# A minibinder against a Stappia DUF3291 domain-containing protein

Target, a DUF3291 domain-containing protein from unclassified Stappia: MHVAQFNISKPRHRVDSPRMAGFVNSFDRVNAAADRSPGFVWRLVASEAEAAVLPRDGEDEVIVNLSVWRTVADLKHYVRNTVHRQVYDMRGHWFADLGRPHFVMWLVPDGHRPTTEEAFGRLGHLRRHGDSDHAFGWDGLPHVERWLEARHS

Starting binder, 71 residues: MRIVRSENPDFAVEDVVVPVRLGGRIVEERLIIAREIDPDDPDGYARFEAARERRLARFLRWVRRLRARHA

The predicted pose of the binder on its target:
């Protein structure tokens, strides 16, 4: 089993605004850091033209980030990386507070590449039911690890 | 071209892969646009769907413009 992670963000400004330049300029560093991280498997790639047009009207539309990692420990190591942490610490400057969970993890079979439909379904499950073996956040991780051990026996 | 809709009713999602001819080759370009649907807005999903053709046309114009400079 691998672990998928999915997050959504609502930009405060158009991504081509000078106010978003710090976020846009960090894309390559964050992606390169992920690509070099132990346990990275795959990420969803969308056209860079999408970034140039979203959000055009500044309302309701979200940016998605979806990737697969070999283990939760590998993913956790990556998110604590200095480059990723610097971007994360600035997120309030660039992104609106959604007021609901915007990050979810779930387990996938080796070789599986989640769709956006699947990812939004898992986020919705987390929002409605909280942490479970179907969808969890960081606070749910100790319980999920116990479920994994029971399931694999 | 395939448009994928979210099974989660809290979100409207458009995820399309479009083959685009650029400079003598064909490149697949992927557009992912999503909107969180306000449960107090009964027309939110319908408005997102009604704007679909405009979003795709804008995306294709930008893709062709960006890629054509380097094709």

The site combines a long target loop, running from Leu44 to Val62, with a target helix bearing Thr116, Phe120, Leu123 and Arg127. The binder's second strand faces that helix, its third strand runs beside the loop, and its own helix lies over the loop's middle.

Every structure here, and every gain, loss or tie, is a computational estimate rather than a measurement. All swaps are in the binder. Each mutant is made from and compared with the working design, the best so far, which is initially the starting binder.

## The third strand and nearby contacts

What does Arg30 to Met do on the third strand? It is expected to reduce affinity sharply. Arg30 makes a backbone hydrogen bond with target Ser47, while the mutant has no reliable modelled placement. Methionine can offer the same backbone bond, so that contact does not explain the loss.

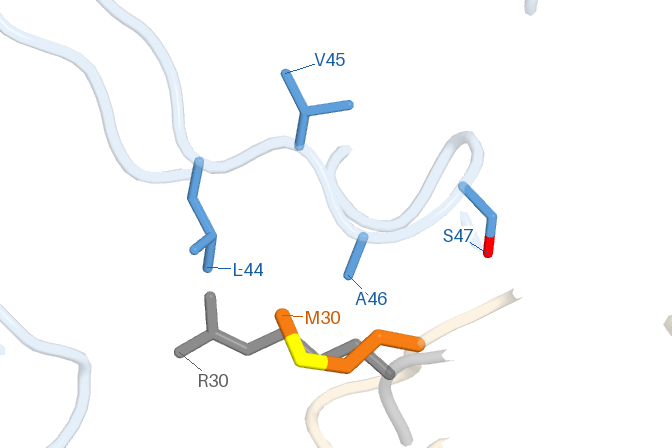
Arg30 to Met near target Leu44, Ala46 and Ser47, with the old side chain gray, the new one orange and target residues blue. These views use one predicted model apiece and draw its polar contacts as dashes; the text follows the consensus of the predictions, so the two can differ.

How do Glu29 to Arg, Ile32 to Thr and Arg67 to Ala fare together? Predicted affinity is about unchanged, and the swaps are not kept. The binder sits differently: Arg29 trades the glutamate's hydrogen bond to target Ser47 for a salt bridge with target Asp28. Thr32 retains target Leu44 and pairs backbones with target Val64, while Ala67 loses a faint touch on target Glu48.

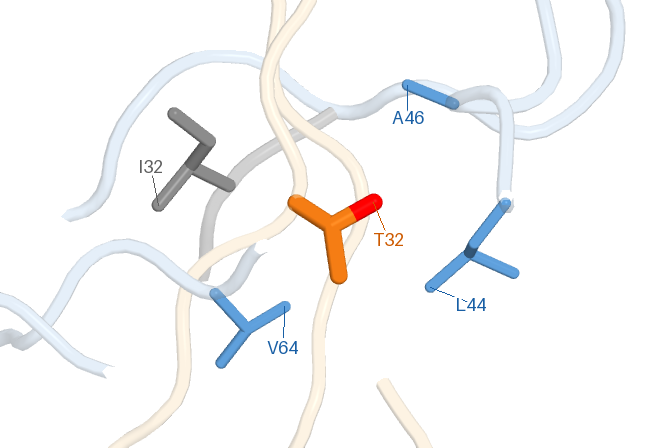
Ile32 to Thr near target Leu44, Ala46 and Val64, with the old binder laid onto the new pose.

What follows from Asn8 to Gln, Glu36 to Trp and Arg55 to Asn? The mutant is predicted to bind far worse, with its position uncertain. Asn8 had hydrogen-bonded to the backbone of target Phe120, and Arg55 only grazed target Glu61. Tryptophan cannot replace Glu36's salt bridges to target Arg100 and Arg127, a plausible cost, though no swap is isolated.

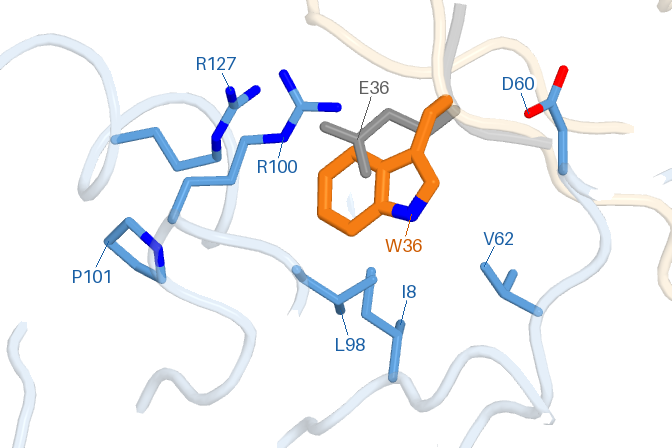
Glu36 to Trp near target Leu98, Arg100 and Arg127.

And Ile32 to Thr alone? This is expected to reduce affinity greatly, leaving no dependable docking. Ile32 nestles against target Leu44, Ala46 and Thr116, a surface that smaller, more polar threonine probably covers poorly. The earlier tie involving Thr32 came with other swaps and another pose.

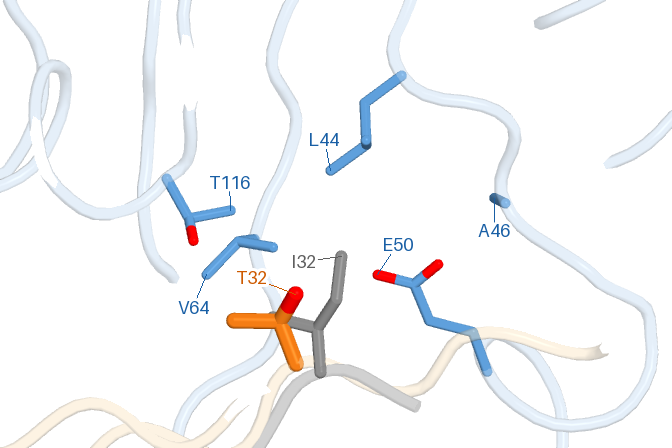
Ile32 to Thr near target Leu44, Ala46 and Thr116.

## The target helix and the flanking loop

What happens with Arg5 to His, Phe11 to Asp and Val63 to Leu? Much worse binding is predicted, and the complex is poorly defined. Phe11 lies among target Ile8, Phe120, Leu123 and Arg127, a largely oily patch where burying aspartate would probably be costly. Arg5's slight contact with target Glu117 and Val63's contact with target Ala49 are altered too.

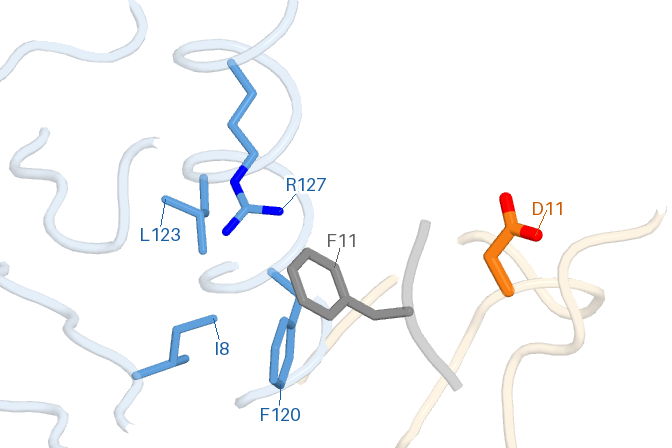
Phe11 to Asp near target Ile8, Phe120, Leu123 and Arg127, with the mutant laid onto the earlier pose.

How does a mutant with Asp15 to Glu, Ile32 to Met and Phe59 to Val compare? It is predicted to bind far worse and finds no settled position. The swaps lengthen the hydrogen-bond partner of target Thr116, put a flexible chain against target Leu44, and remove the ring covering target Ser47, Ala49 and Glu50. Any of these could spoil the fit.

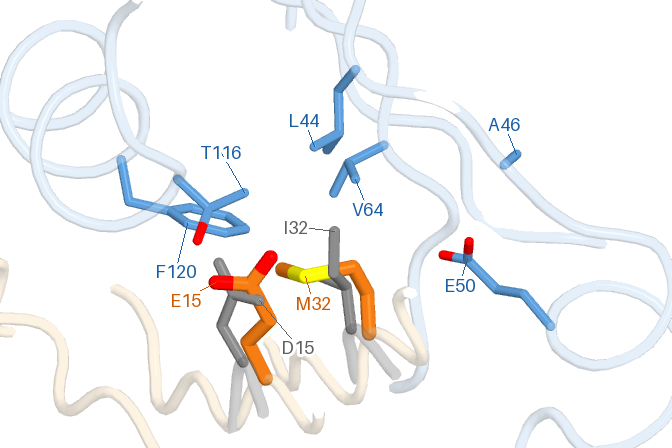
Ile32 to Met and Asp15 to Glu near target Leu44, Ala46, Thr116 and Phe120.

What comes of Phe11 to Pro, Glu36 to Leu and Arg58 to Val? Together they are expected to reduce affinity steeply, with no trustworthy arrangement. Proline removes the ring beside target Phe120 and may distort the strand, while leucine cannot pair with the target arginines. Valine ends Arg58's like-charge approach to target Arg56, but any benefit is hidden.

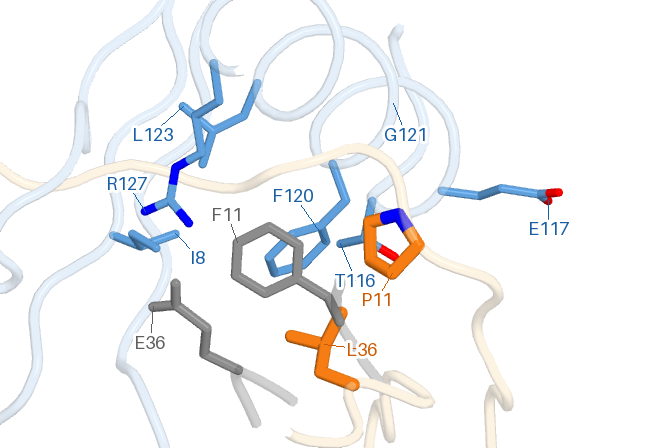
Glu36 to Leu and Phe11 to Pro near target Ile8, Phe120 and Arg127, with the mutant laid onto the earlier pose.

What is the effect of Val4 to Tyr, Glu7 to Arg and Ile32 to His? The mutant is predicted to bind much worse and cannot be placed with confidence. Val4 only brushed target Glu117, and Arg7 should relieve Glu7's repulsion from that residue. A polar ring replacing Ile32 beside target Leu44 is a likelier culprit, though it is not tested alone.

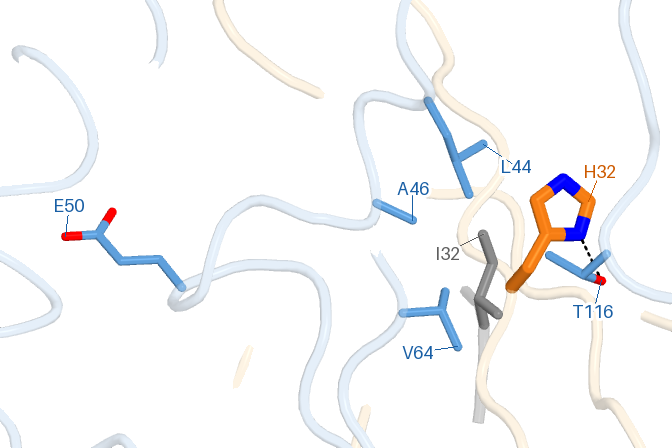
Ile32 to His near target Leu44, Ala46 and Thr116.

Where do Phe11 to Ile, Glu36 to Asp and Phe59 to Tyr lead? They are expected to reduce affinity heavily, and the docking is unresolved. Isoleucine offers less surface to target Phe120, aspartate may fall short of the target arginines, and tyrosine adds a hydroxyl near target Ala49 and Glu50. Shape and reach may matter as much as chemical class.

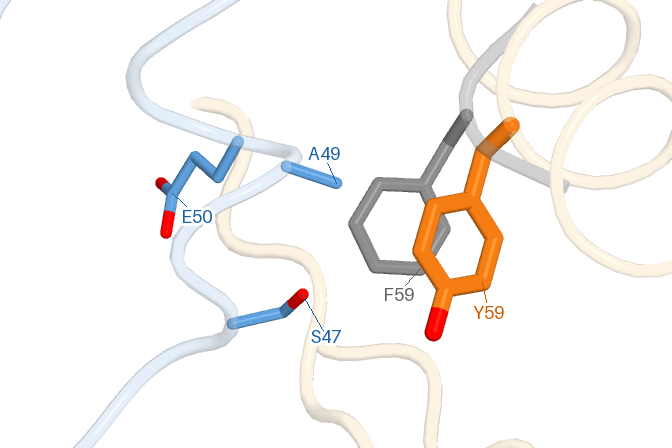
Phe59 to Tyr near target Ser47, Ala49 and Glu50, with the mutant laid onto the earlier pose.

What about Asn8 to Leu, Phe11 to Trp and Arg30 to Lys? Far worse binding is predicted, without a credible pose. Leucine lacks the amide that Asn8 offers to the backbone of target Phe120, and tryptophan may crowd the neighbouring patch. Lysine preserves the charge near target Ser47, but its effect cannot be separated.

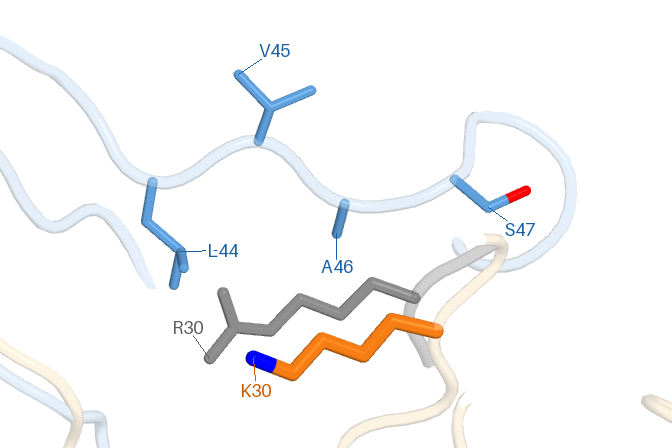
Arg30 to Lys near target Leu44, Ala46 and Ser47, with the mutant laid onto the earlier pose.

## The third strand and the binder helix

What does Leu31 to Ala do? It is expected to enhance affinity, and the mutant becomes the working design. Leucine skimmed target Glu50, and alanine skims target Glu48. Arg30 gains a backbone hydrogen bond to target Ser47, while Ile32 loses its bond to target Glu50, and Asn8 and Asp15 lose some packing. These contacts do not clearly explain the gain; the smaller side chain may let the binder settle differently.

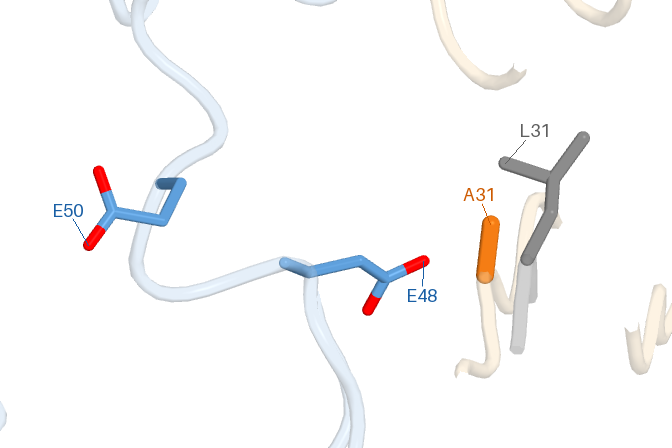
Leu31 to Ala near target Glu48 and Glu50.

How do Phe11 to Glu, Glu36 to Phe and Trp62 to Val fare? The mutant is predicted to bind far worse, with no clear placement. It puts a charge at the oily patch and removes the acid that now pairs with target Lys10 and Arg127. Trp62's broad contact with target Ser47 and Glu50 also goes, so several causes are plausible.

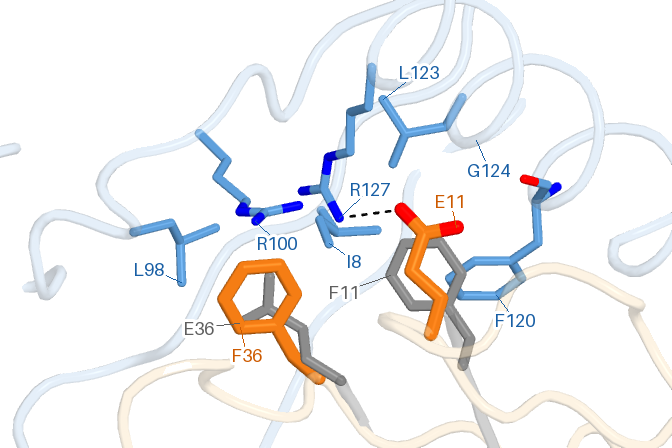
Glu36 to Phe and Phe11 to Glu near target Ile8, Arg100, Phe120 and Arg127.

What happens with Trp62 to Tyr alone? The swap is expected to reduce affinity. The ring shifts from target Ser47 and Glu50 to target Ala49 and Ala52. Asp15 and Phe59 gain packing, but Arg30 loses its newly acquired bond to target Ser47, which may matter more in this setting.

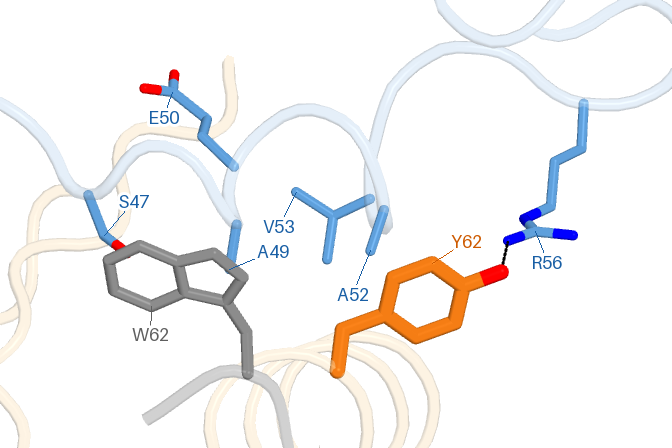
Trp62 to Tyr near target Ser47, Ala49, Glu50 and Ala52.

What results from Arg30 to Met, Ala51 to Leu and Arg64 to Glu? This mutant is predicted to bind better, and all three swaps are carried forward. Met30 keeps the arginine's contacts with target Leu44 and Ser47, and position 64 stays off the target. Leu51 reaches target Glu59 and Glu61, which alanine did not, and Ser6, Asp15 and Arg54 gain packing. The added surface may help, but no swap earns sole credit. Met30's poor result in the starting binder evidently depends on context.

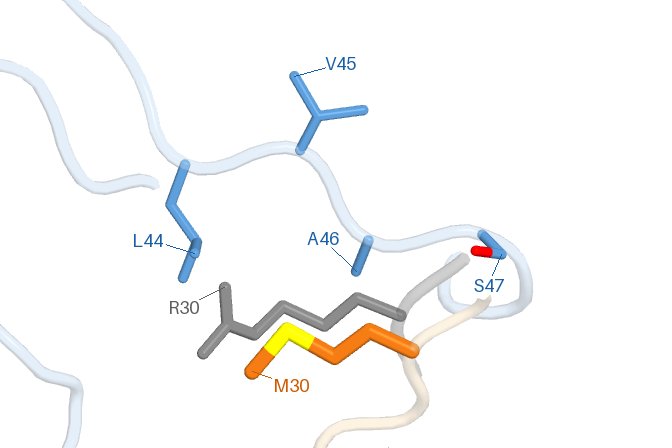
Arg30 to Met near target Leu44, Val45, Ala46 and Ser47.

How does the design respond to Met30 to Gln, Ile33 to Lys and Phe59 to Met? A large drop in affinity is expected, and the pose becomes uncertain. Glutamine brings a polar end beside target Leu44. Ile33 hardly meets target Glu61 and Phe59 has no persistent target contact here, so those swaps may instead disturb the binder's own packing.

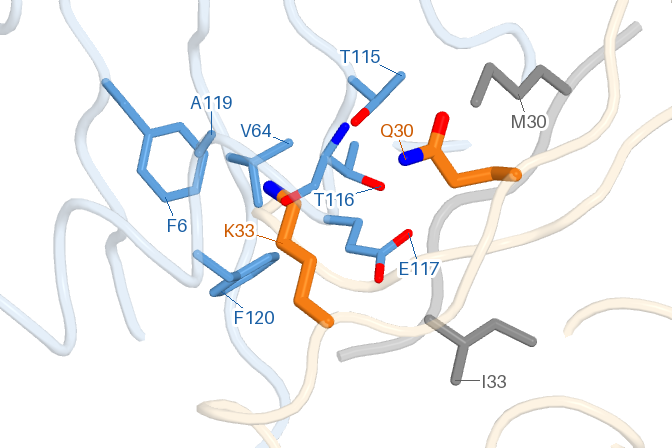
Met30 to Gln and Ile33 to Lys with target Val64, Thr116 and Phe120, the mutant laid onto the earlier pose.

What does Glu29 to Lys do by itself? The mutant is predicted to bind worse. Lysine still rests against target Ser47 but lacks the glutamate's hydrogen bond. Asn8 gains packing and Arg55 pairs with target Glu48, while Leu51 and Arg54 both lose target Glu59, including Arg54's salt bridge. The cost may therefore arise partly away from the swap.

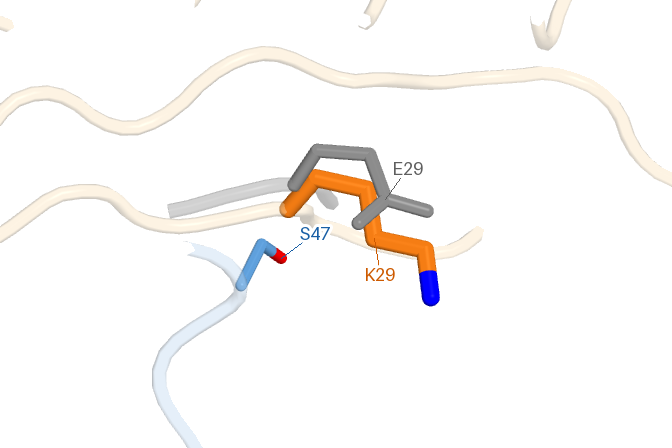
Glu29 to Lys beside target Ser47.

And Glu29 to Lys together with Tyr45 to Arg and Trp62 to Tyr? The combination is expected to enhance affinity and becomes the working design. Lys29 is now almost clear of target Ser47, and position 45 makes no lasting target contact. Tyr62 leaves target Ser47 to hydrogen-bond with target Glu50 and lie against target Ala52 and Val53. Ile32 gains a backbone bond to target Glu48, and Arg58 one to the backbone of target Leu54.

Lys29 and Tyr62 were each unfavorable alone, the latter in an earlier design. Together with Arg45 they may favor a different fit along the loop, though individual contributions are unknown.

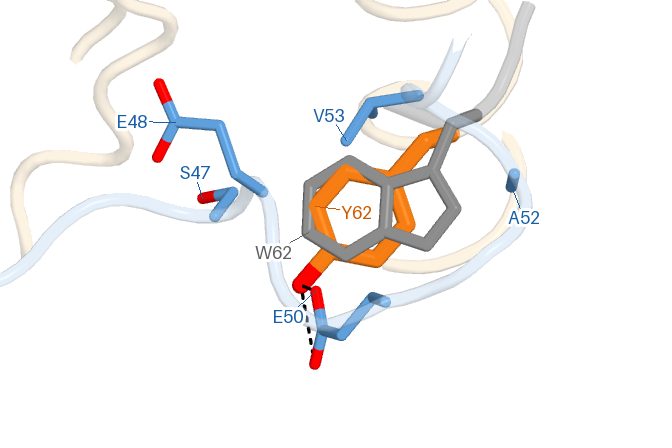
Trp62 to Tyr near target Ser47, Glu50, Ala52 and Val53.

What is the effect of Phe59 to Leu? The mutant is predicted to bind far worse. Phe59 rests on target Val53, whereas leucine only grazes it and target Ser47, and Pro9 loses contact with target Arg128. The ring probably fills space and braces the binder's helix in a way leucine cannot.

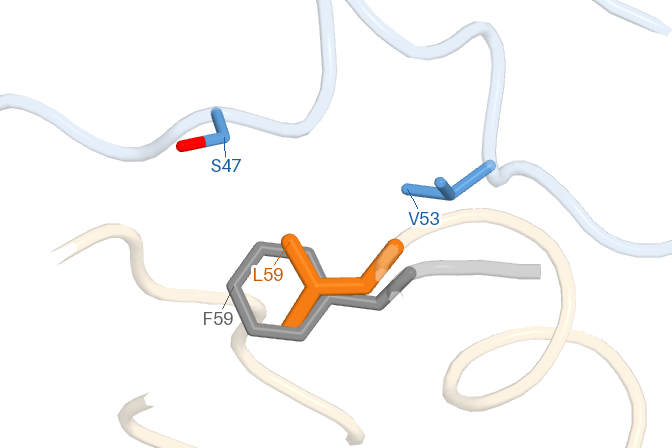
Phe59 to Leu near target Ser47 and Val53.

## What the target wants

The best design carries Glu29 to Lys, Arg30 to Met, Leu31 to Ala, Tyr45 to Arg, Ala51 to Leu, Trp62 to Tyr and Arg64 to Glu. It is predicted to bind far better than the start, with a confidently modelled interface.

Final binder: MRIVRSENPDFAVEDVVVPVRLGGRIVEKMAIIAREIDPDDPDGRARFEALRERRLARFLRYVERLRARHA

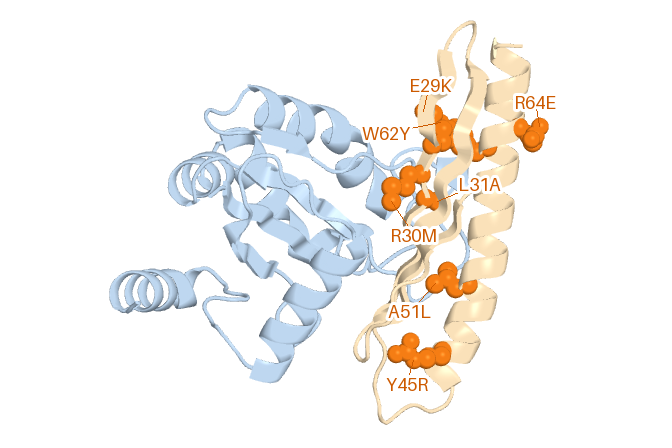
The final complex, with the target pale blue, the binder pale orange and side chains that differ from the start as orange spheres.

The predictions favor a hydrophobic centre: binder Phe11, Val13 and Ala34 around target Phe120, and binder Ile32 against target Leu44, Ala46 and Val64. Backbone bonds from binder positions 30, 32 and 34 fasten the third strand, with small alanine favored at 31.

Around that centre, the modelled interface uses matching polar partners. Binder Glu36 meets target Arg100 and Arg127, binder Asp10 meets target Arg128, and binder Asn8 and Asp15 hydrogen-bond to the target helix. Binder Arg35, Arg54 and Arg55 pair with the acidic stretch from target Glu59 to Glu61, with binder Leu51 alongside. Aromatic binder residues Phe59 and Tyr62 cover target Val53.

The predictions most directly discourage threonine at binder position 32 in the original pose and leucine at 59. They also argue against replacing Phe11 or Glu36, although those were changed only alongside other swaps. Met30, Lys29 and Tyr62 are favored only in combination, so each needs judging in the design that will carry it.